The nanobody in this study covered a surface of bacterial peptide deformylase made up of an extended stretch near the N-terminus, a neighbouring helix bearing hydrophobic side chains, and a strand and loops with several charged residues.

Target sequence: MKEPLPMINPTIISHLDETEKGWEGCLSVPGIRGQVPRYREIEVEYGDRHGNIHRQVFTDFVARIVQHEADHLNGIVFVDRVETTRDLVTEQEYQKLISVD

Starting nanobody: QVQLQESGGGLVQAGGSLRLSCAASGSTFSSSAMGWYRQAPGKEREFVAGIDPDGSPNYADSVKGRFTISRDNAKNTVYLQMNSLKPEDTAVYYCAVIDVSLSTGPNVILLQIDYWGQGTQVTVSS

Computed backbone of the complex, before any changes:
Amino acid sequence: MKEPLPMINPTIISHLDETEKGWEGCLSVPGIRGQVPRYREIEVEYGDRHGNIHRQVFTDFVARIVQHEADHLNGIVFVDRVETTRDLVTEQEYQKLISVD
Amino acid sequence: QVQLQESGGGLVQAGGSLRLSCAASGSTFSSSAMGWYRQAPGKEREFVAGIDPDGSPNYADSVKGRFTISRDNAKNTVYLQMNSLKPEDTAVYYCAVIDVSLSTGPNVILLQIDYWGQGTQVTVSS
């Protein structure tokens, strides 16, 4: 079991070209979810608390989460990343989409 | 520390359904993203489905439309409903906790991953 990893000054230095749309939401945009395109694989360069530089590859769901949080450091939210407003839904519409009645 | 226990696997015929459960113990469940991964013999672990703390799900292309991930924060449990199962879904299924947060300090992301349970075997016969 690993301890938390602080990534200081994280920068996405490379990525695969392939993206995949996936559902995202954020407390700063209540009541709305979106289908957001994210890179399937990213390489992140960051510092540790001792000043050493690291590079790490993230894929799939973790890559999506890291890209989402890295955007927050730059004042960007998931709404800014959707391809079209048609990819945004209200929470009510989202619940209809996942209903299996 | 977070401990994870997967259950619900078994042997099922193609076209059948199974529901996997992952019970988590620990104080961070409700604020954590949860994921399901699988590993077939001789293959690398692959992502299946994930769900963030607010309930937003994400799926691998191979399972979209067939699998549904959900969470019950009151029970510290994440579920994977698997419908229309195929022989290629045969694997050991693992649950994972993914914590990503922002520090109050400038430009810091705090990431905590690599929690794995013992897994649960799913076998789909043709």

Residues are numbered sequentially along each chain, without an antibody numbering scheme. All structures were predicted, and each binding outcome was computed from the modelled interface rather than measured.

In the starting design, the first lead, CDR3 formed backbone hydrogen bonds with target Leu5, Met7 and Asn9 and rested against the helix from Phe61 to Leu73. CDR2 met target Trp23, Arg33 and Tyr94.

## Mutant 1: A33I, V100W

A33I with V100W was predicted to impair binding severely. In the current lead, binder Ala33 lay against target Phe61, and binder Val100 against target Ile65 and Glu69. The mutant could not be placed reliably on the target. Both edits added bulk facing the helix, so crowding was plausible at either site.

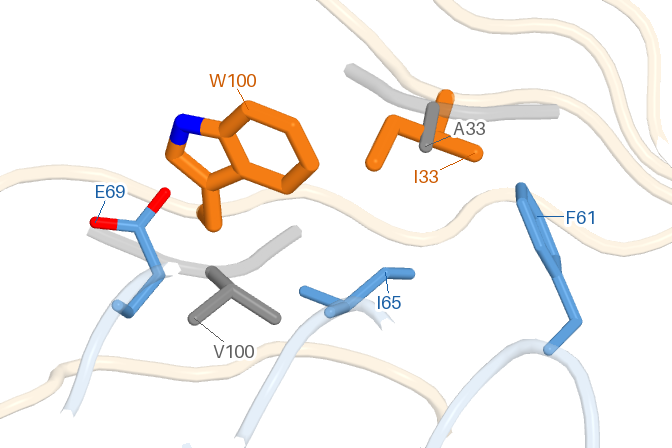
V100W and A33I near target Phe61, Ile65 and Glu69, with old side chains gray, new ones orange and target residues blue. These views use one predicted model apiece and draw its polar contacts as dashes; the text counts only contacts that most of the models share.

## Mutant 2: G50D, I98F, D114E

With G50D, I98F and D114E, predicted affinity was much lower, and no dependable complex emerged. Binder Gly50 had grazed target Phe61, binder Ile98 had pressed on target Phe61 and Val62, and binder Asp114 had brushed target Lys2. A carboxylate or a rigid ring may have fitted poorly beside the hydrophobic Phe61.

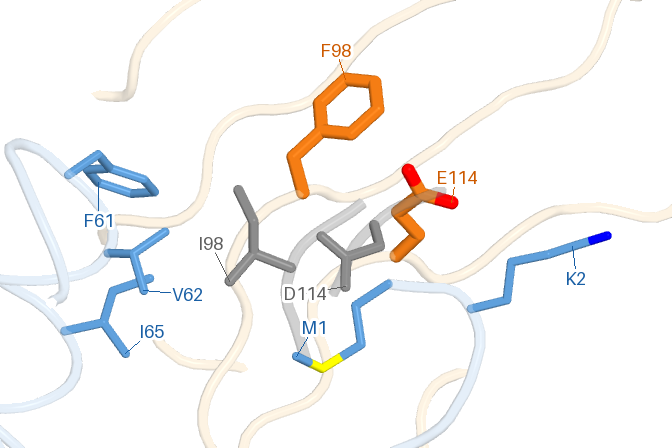
I98F and D114E with target Lys2, Phe61 and Val62.

## Mutant 3: G50S, D114N

G50S and D114N came out far behind in the prediction. The binding mode became uncertain, although both original residues had made only marginal contact, with target Phe61 and Lys2 respectively. Those contacts did not explain the loss. Glycine may have been needed for space or backbone conformation.

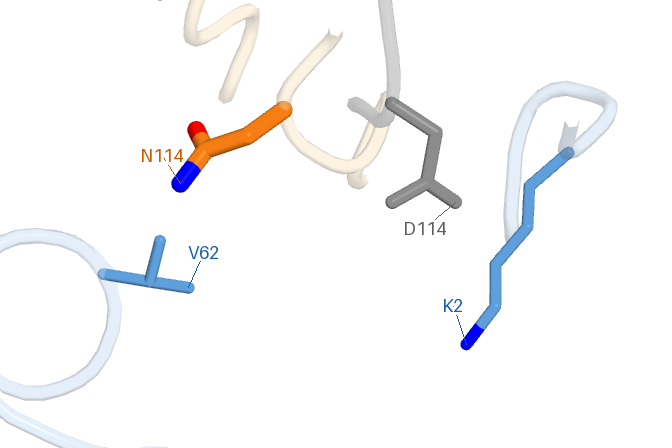
D114N with target Lys2 and Val62.

## Mutant 4: G55Q, Y115F

After G55Q and Y115F, predicted binding was essentially unchanged. Binder Gln55 kept the glycine's hydrogen bond to target Tyr94, a backbone interaction that required no particular side chain. Binder Phe115 gave up only a faint contact with target Met1. Neither edit was carried forward.

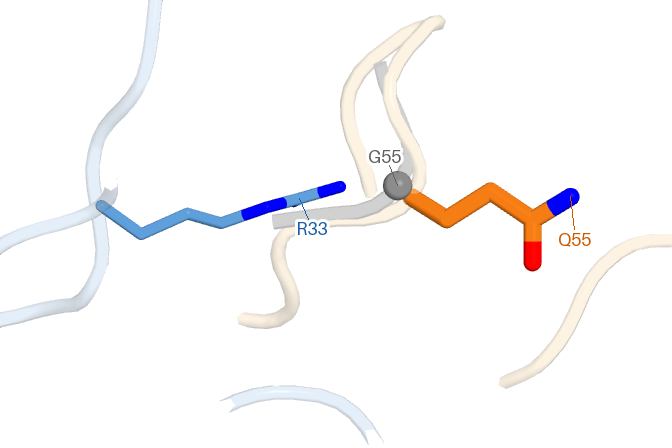
G55Q beside target Arg33.

## Mutant 5: G50L, D54E, L102S

The combination of G50L, D54E and L102S was computed to be unfavorable. Binder Leu50 now lay against target Phe61, while binder Ile98 lost that contact. Binder Asp54 had formed a salt bridge with target Arg33, but Glu54 found no stable partner. Binder Ser102 traded the leucine's packing on target Glu69, His72 and Leu73 for a hydrogen bond to Glu69. The new interactions apparently did not repay the losses.

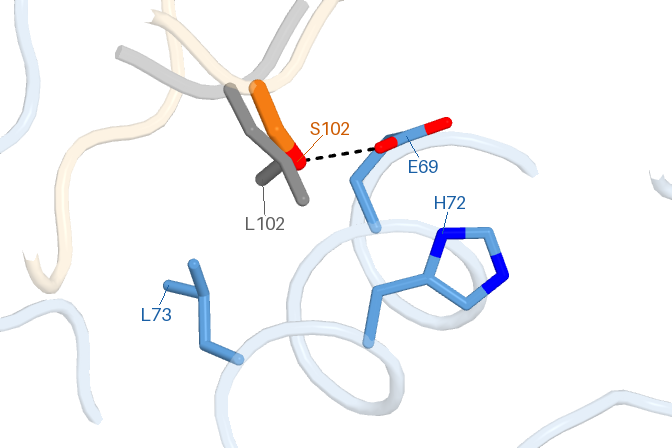
L102S with target Glu69, His72 and Leu73.

## Mutant 6: G50R, I51S

Predicted binding was sharply reduced by G50R with I51S, and the model settled on no trustworthy arrangement. Both binder positions had only skimmed target Phe61. Arginine may have been too large for the space there, while serine may have removed hydrophobic support within the nanobody.

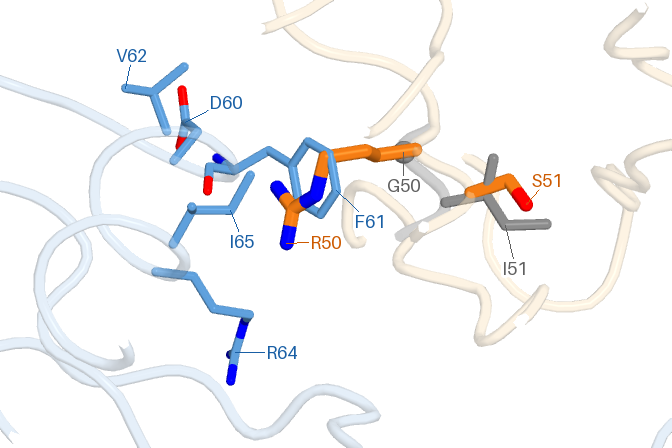
G50R and I51S, laid onto the earlier design's pose, near target Asp60, Phe61 and Arg64.

## Mutant 7: D54E, V100L, D114N

D54E, V100L and D114N together were predicted to improve binding, and this mutant became the current lead. Binder Glu54 lacked the aspartate's salt bridge to target Arg33 but kept the backbone hydrogen bond, and its packing extended from target Gly25 to Cys26 and Leu27. Binder Leu100 left target Ile65 and Glu69 for Pro4, and binder Asn114 made no lasting contact.

Elsewhere, binder Leu111 gained target Val66, while several contacts lapsed, including the bond from binder Gly55 to target Tyr94. No single edit could be credited, but the tolerance of D114N here pointed to G50S as the likelier problem in mutant 3.

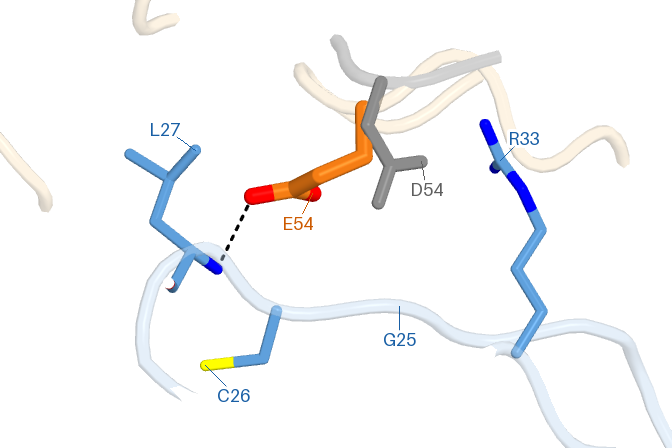
D54E with target Gly25, Cys26, Leu27 and Arg33.

## Mutant 8: E54D, L110I, N114D

Predicted affinity was lower with E54D, L110I and N114D. Binder Asp54 hydrogen-bonded to target Cys26 and Arg33 but lacked the longer glutamate's packing along that loop. Binder Ile110 kept target Pro6 and lost Pro4, while binder Asp114 merely brushed target Lys2. Reduced packing at either of the first two sites could have accounted for the decline.

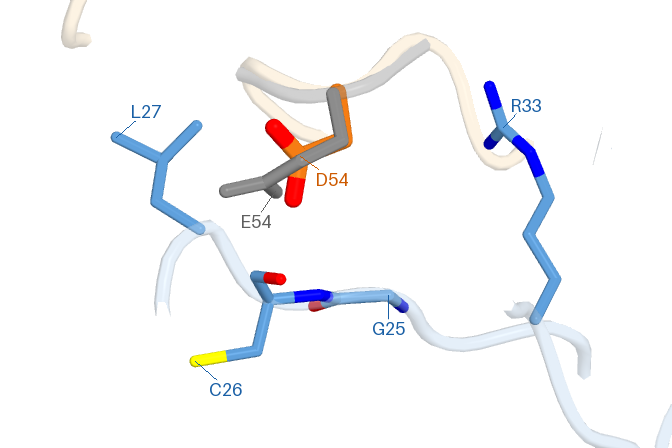
E54D with target Gly25, Cys26, Leu27 and Arg33.

## Mutant 9: L110W, Y115V

L110W with Y115V came out behind the current lead in the prediction. Binder Trp110 added target Leu5 to the leucine's partners, Pro4 and Pro6, and binder Val115 sat closer against target Lys2. However, binder Leu111 lost target Val66. The larger ring may have shifted CDR3, and broader local contact did not bring a predicted gain.

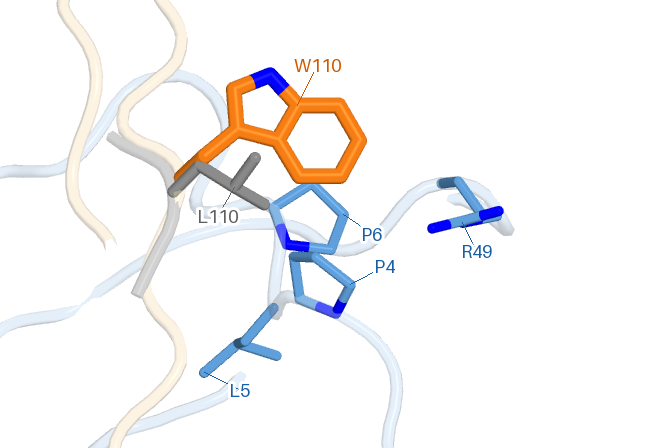
L110W with target Pro4, Leu5 and Pro6.

## Mutant 10: L102V, I109Y

The pair L102V and I109Y was predicted to impair binding. Binder Val102 lost only a glancing contact with target Leu27. Binder Tyr109 kept the backbone bond to target Met7 but exchanged target Glu69 and Ala70 for Leu73, and binder Gln112 lost its hydrogen bond to target Lys2. The ring may have fitted less well than isoleucine between strand and helix.

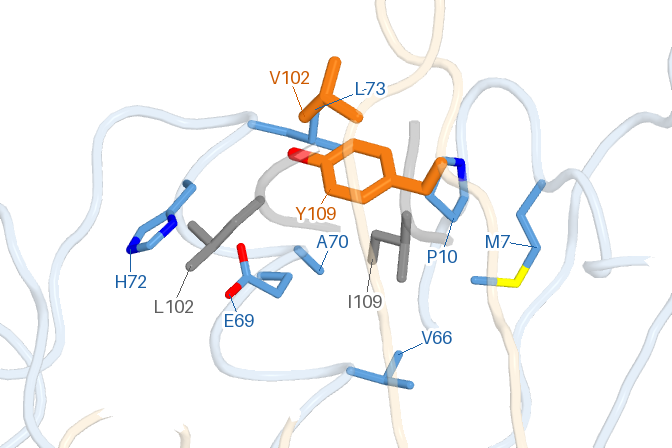
I109Y and L102V with target Met7, Pro10, Glu69, Ala70 and Leu73.

## Mutant 11: I109R, Q112V

I109R and Q112V were computed to be unfavorable together. Binder Arg109 touched target Met7 and Ile8 but lost the backbone bond to Met7 and the helix contacts. Binder Val112 left target Lys2 and Pro4, bonding to the Leu5 backbone and resting on Phe58. Binder Asn107 also lost its bond to target Asn9. The strand pairing appeared to have slipped, perhaps because a charged side chain was ill suited to the largely hydrophobic site at 109.

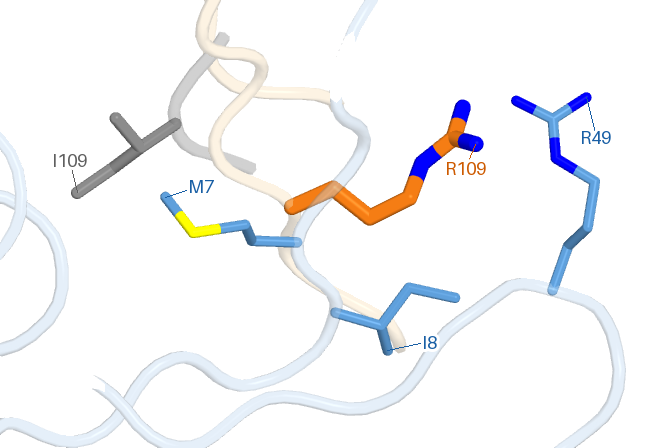
I109R with target Met7 and Ile8, the old binder laid onto the new pose.

## Mutant 12: G50L, D99Y, I109N

With G50L, D99Y and I109N, predicted binding was greatly reduced, and no credible complex was obtained. Binder Asp99 had lain on target Ile65, close to the like charge of Glu69. Any relief from removing that charge may have been outweighed by bulk beside target Phe61, or by placing polar Asn109 where isoleucine had met target Met7 and Pro10.

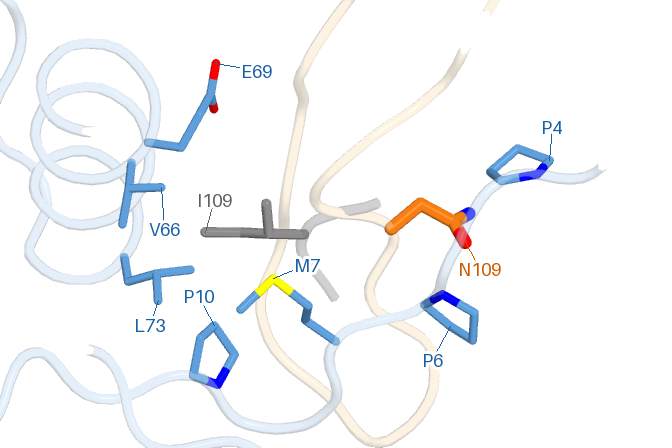
I109N with target Met7, Pro10, Val66, Glu69 and Leu73.

## Mutant 13: I109V, L110I, I113R

Predicted affinity was far lower for I109V, L110I and I113R. Binder Val109 and Ile110 preserved most of their predecessors' contacts. Binder Arg113, however, left target Val62 for Leu5, and binder Ile98 lost target Ile65. Replacing a hydrophobic helix contact with a charge was the most plausible cause, although it was not tested alone.

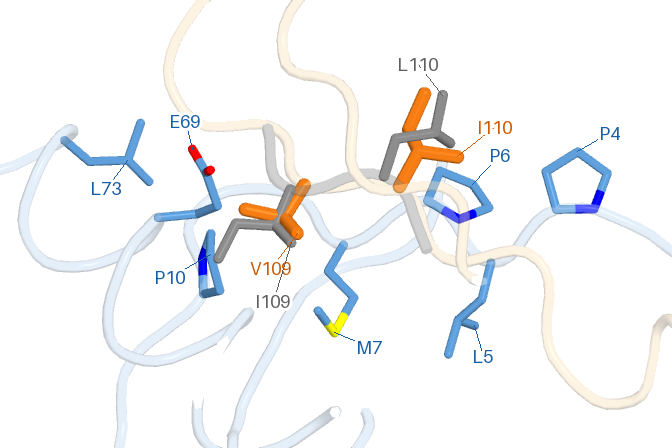
I109V and L110I with target Pro4, Pro6, Met7, Pro10 and Leu73.

## Mutant 14: L100I, L102V

L100I with L102V came out far ahead in the prediction and became the current lead. Binder Ile100 moved from target Pro4 to Ile65, Val66 and Glu69. Binder Val102 settled on target Glu69 and Leu73, whereas the leucine had only grazed Leu27. Binder Pro106 also gained target Ile8.

These compact, branched side chains seemed to seat CDR3 along the helix. Val102 had made no stable contact in mutant 10, so its fit probably depended on its neighbours.

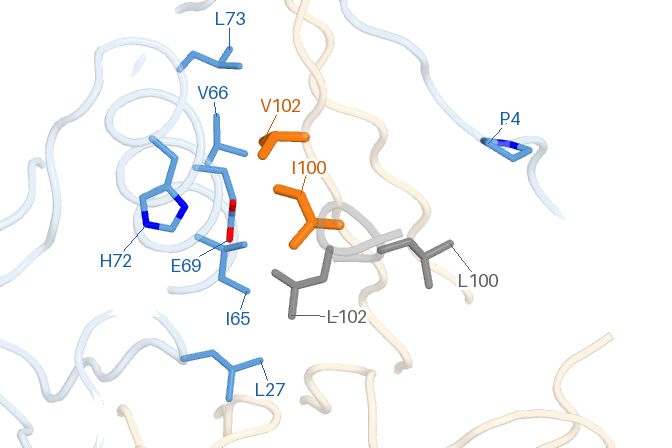
L100I and L102V with target Pro4, Ile65, Val66, Glu69 and Leu73.

## Mutant 15: I51Y, G55D

I51Y plus G55D was predicted to impair binding. Binder Tyr51, like isoleucine, scarcely reached target Phe61. Binder Asp55 formed no salt bridge with target Arg33 and lost the backbone bond to Tyr94, which was present again in the current lead. Binder Ser56 and Pro57 also lost packing on target Glu24 and Trp23 respectively, suggesting that CDR2 had shifted.

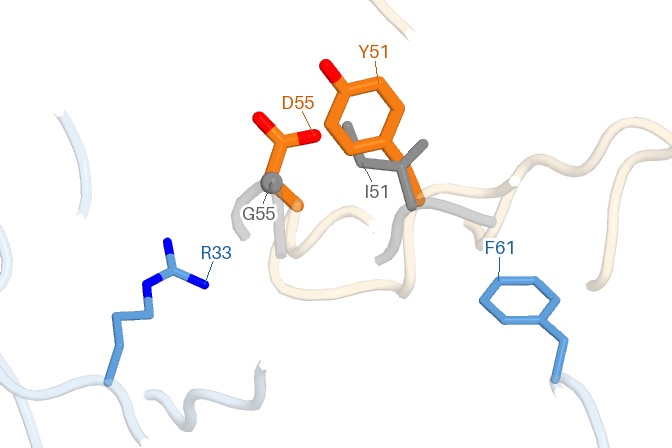
G55D and I51Y with target Arg33 and Phe61.

## Mutant 16: I100Y, I109L

Predicted affinity was higher with I100Y and I109L, and both edits passed into the current lead. Binder Tyr100 kept target Ile65 and Glu69 but released Val66. Binder Leu109 took up Val66 and retained target Glu69 and the backbone bond to Met7, while leaving Pro10, Ala70 and Leu73.

The two side chains may have divided the helix surface more effectively, though the contacts alone did not establish why. Position 100 could evidently hold a ring, which cast more suspicion on A33I in mutant 1.

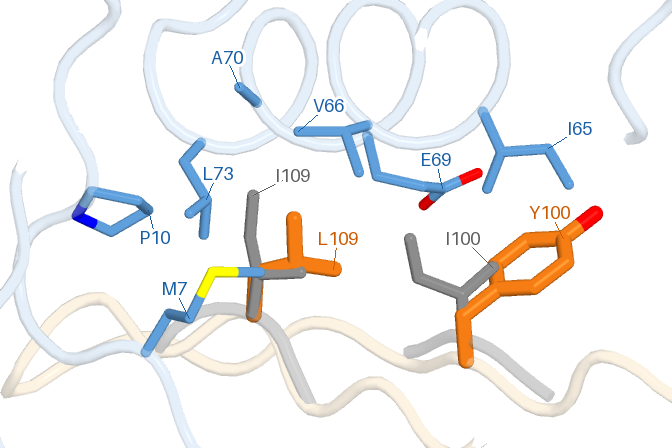
I109L and I100Y with target Met7, Ile65, Val66 and Glu69.

## Mutant 17: A33L, V102Y

A33L and V102Y were computed to be strongly unfavorable, leaving no well-defined binding mode. Binder Ala33 had fitted against target Phe61, and binder Val102 against target Glu69 and Leu73. Either enlargement could have crowded the helix, and mutant 1 had fared similarly with a larger residue at 33.

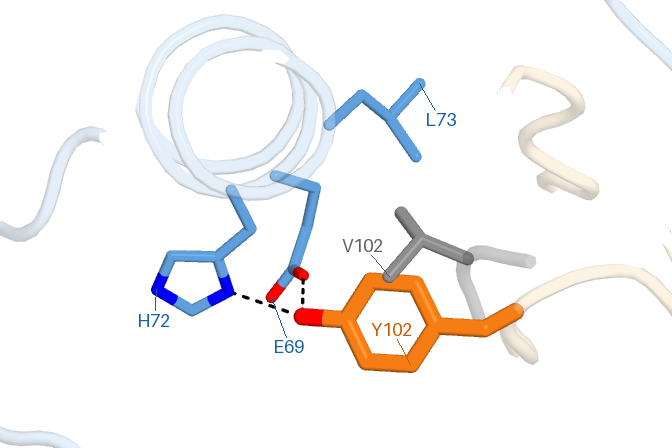
V102Y with target Glu69, His72 and Leu73.

## Mutant 18: P57L, I98W, I113L

P57L, I98W and I113L left predicted binding much reduced. Binder Leu57 gained a backbone bond to target Trp23, which proline cannot donate, but binder Glu54 lost its bond to target Arg33. Binder Trp98 kept target Phe61 and lost Ile65, and binder Leu113 no longer engaged target Met1 or Val62. Poorer packing on the helix probably outweighed the new bond.

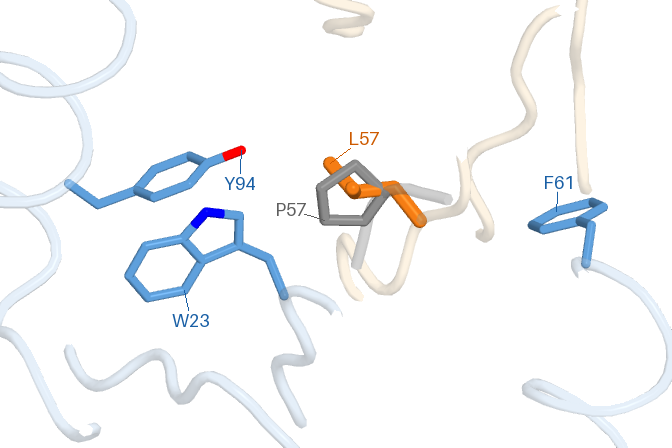
P57L with target Trp23, Phe61 and Tyr94, the old binder laid onto the new pose.

## The final design

Mutant 16 was the best design overall, with a confidently modelled interface and much higher predicted affinity than the start. It carried D54E, V100Y, L102V, I109L and D114N.

Final nanobody: QVQLQESGGGLVQAGGSLRLSCAASGSTFSSSAMGWYRQAPGKEREFVAGIDPEGSPNYADSVKGRFTISRDNAKNTVYLQMNSLKPEDTAVYYCAVIDYSVSTGPNVLLLQINYWGQGTQVTVSS

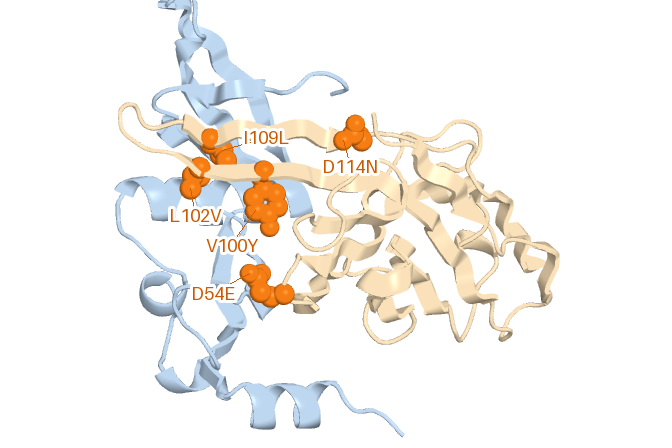
The final complex, with the target pale blue, the binder pale orange and side chains that differ from the start as orange spheres.

The predictions favored a CDR3 that paired its backbone with target Leu5, Met7 and Asn9 while laying mostly hydrophobic side chains along the helix. Isoleucines at binder 98 and 113 covered target Phe61, Val62 and Ile65. Tyrosine or isoleucine at binder 100 and compact valine at 102 suited target Ile65, Glu69 and Leu73. Leucine or isoleucine at binder 109 bridged strand and helix, flanked by leucines at 110 and 111. In CDR2, the favored designs kept Glu54 and Ser56 beside target Arg33, and Pro57 and Asn58 on target Trp23.

Because every mutant combined edits, the cautions remained inferences. The predictions disfavored anything larger than alanine at binder 33 or glycine at 50, both beside target Phe61. They also argued against rings at binder 98, 102, 109 and 110, and against polar or charged side chains at 109 and 113.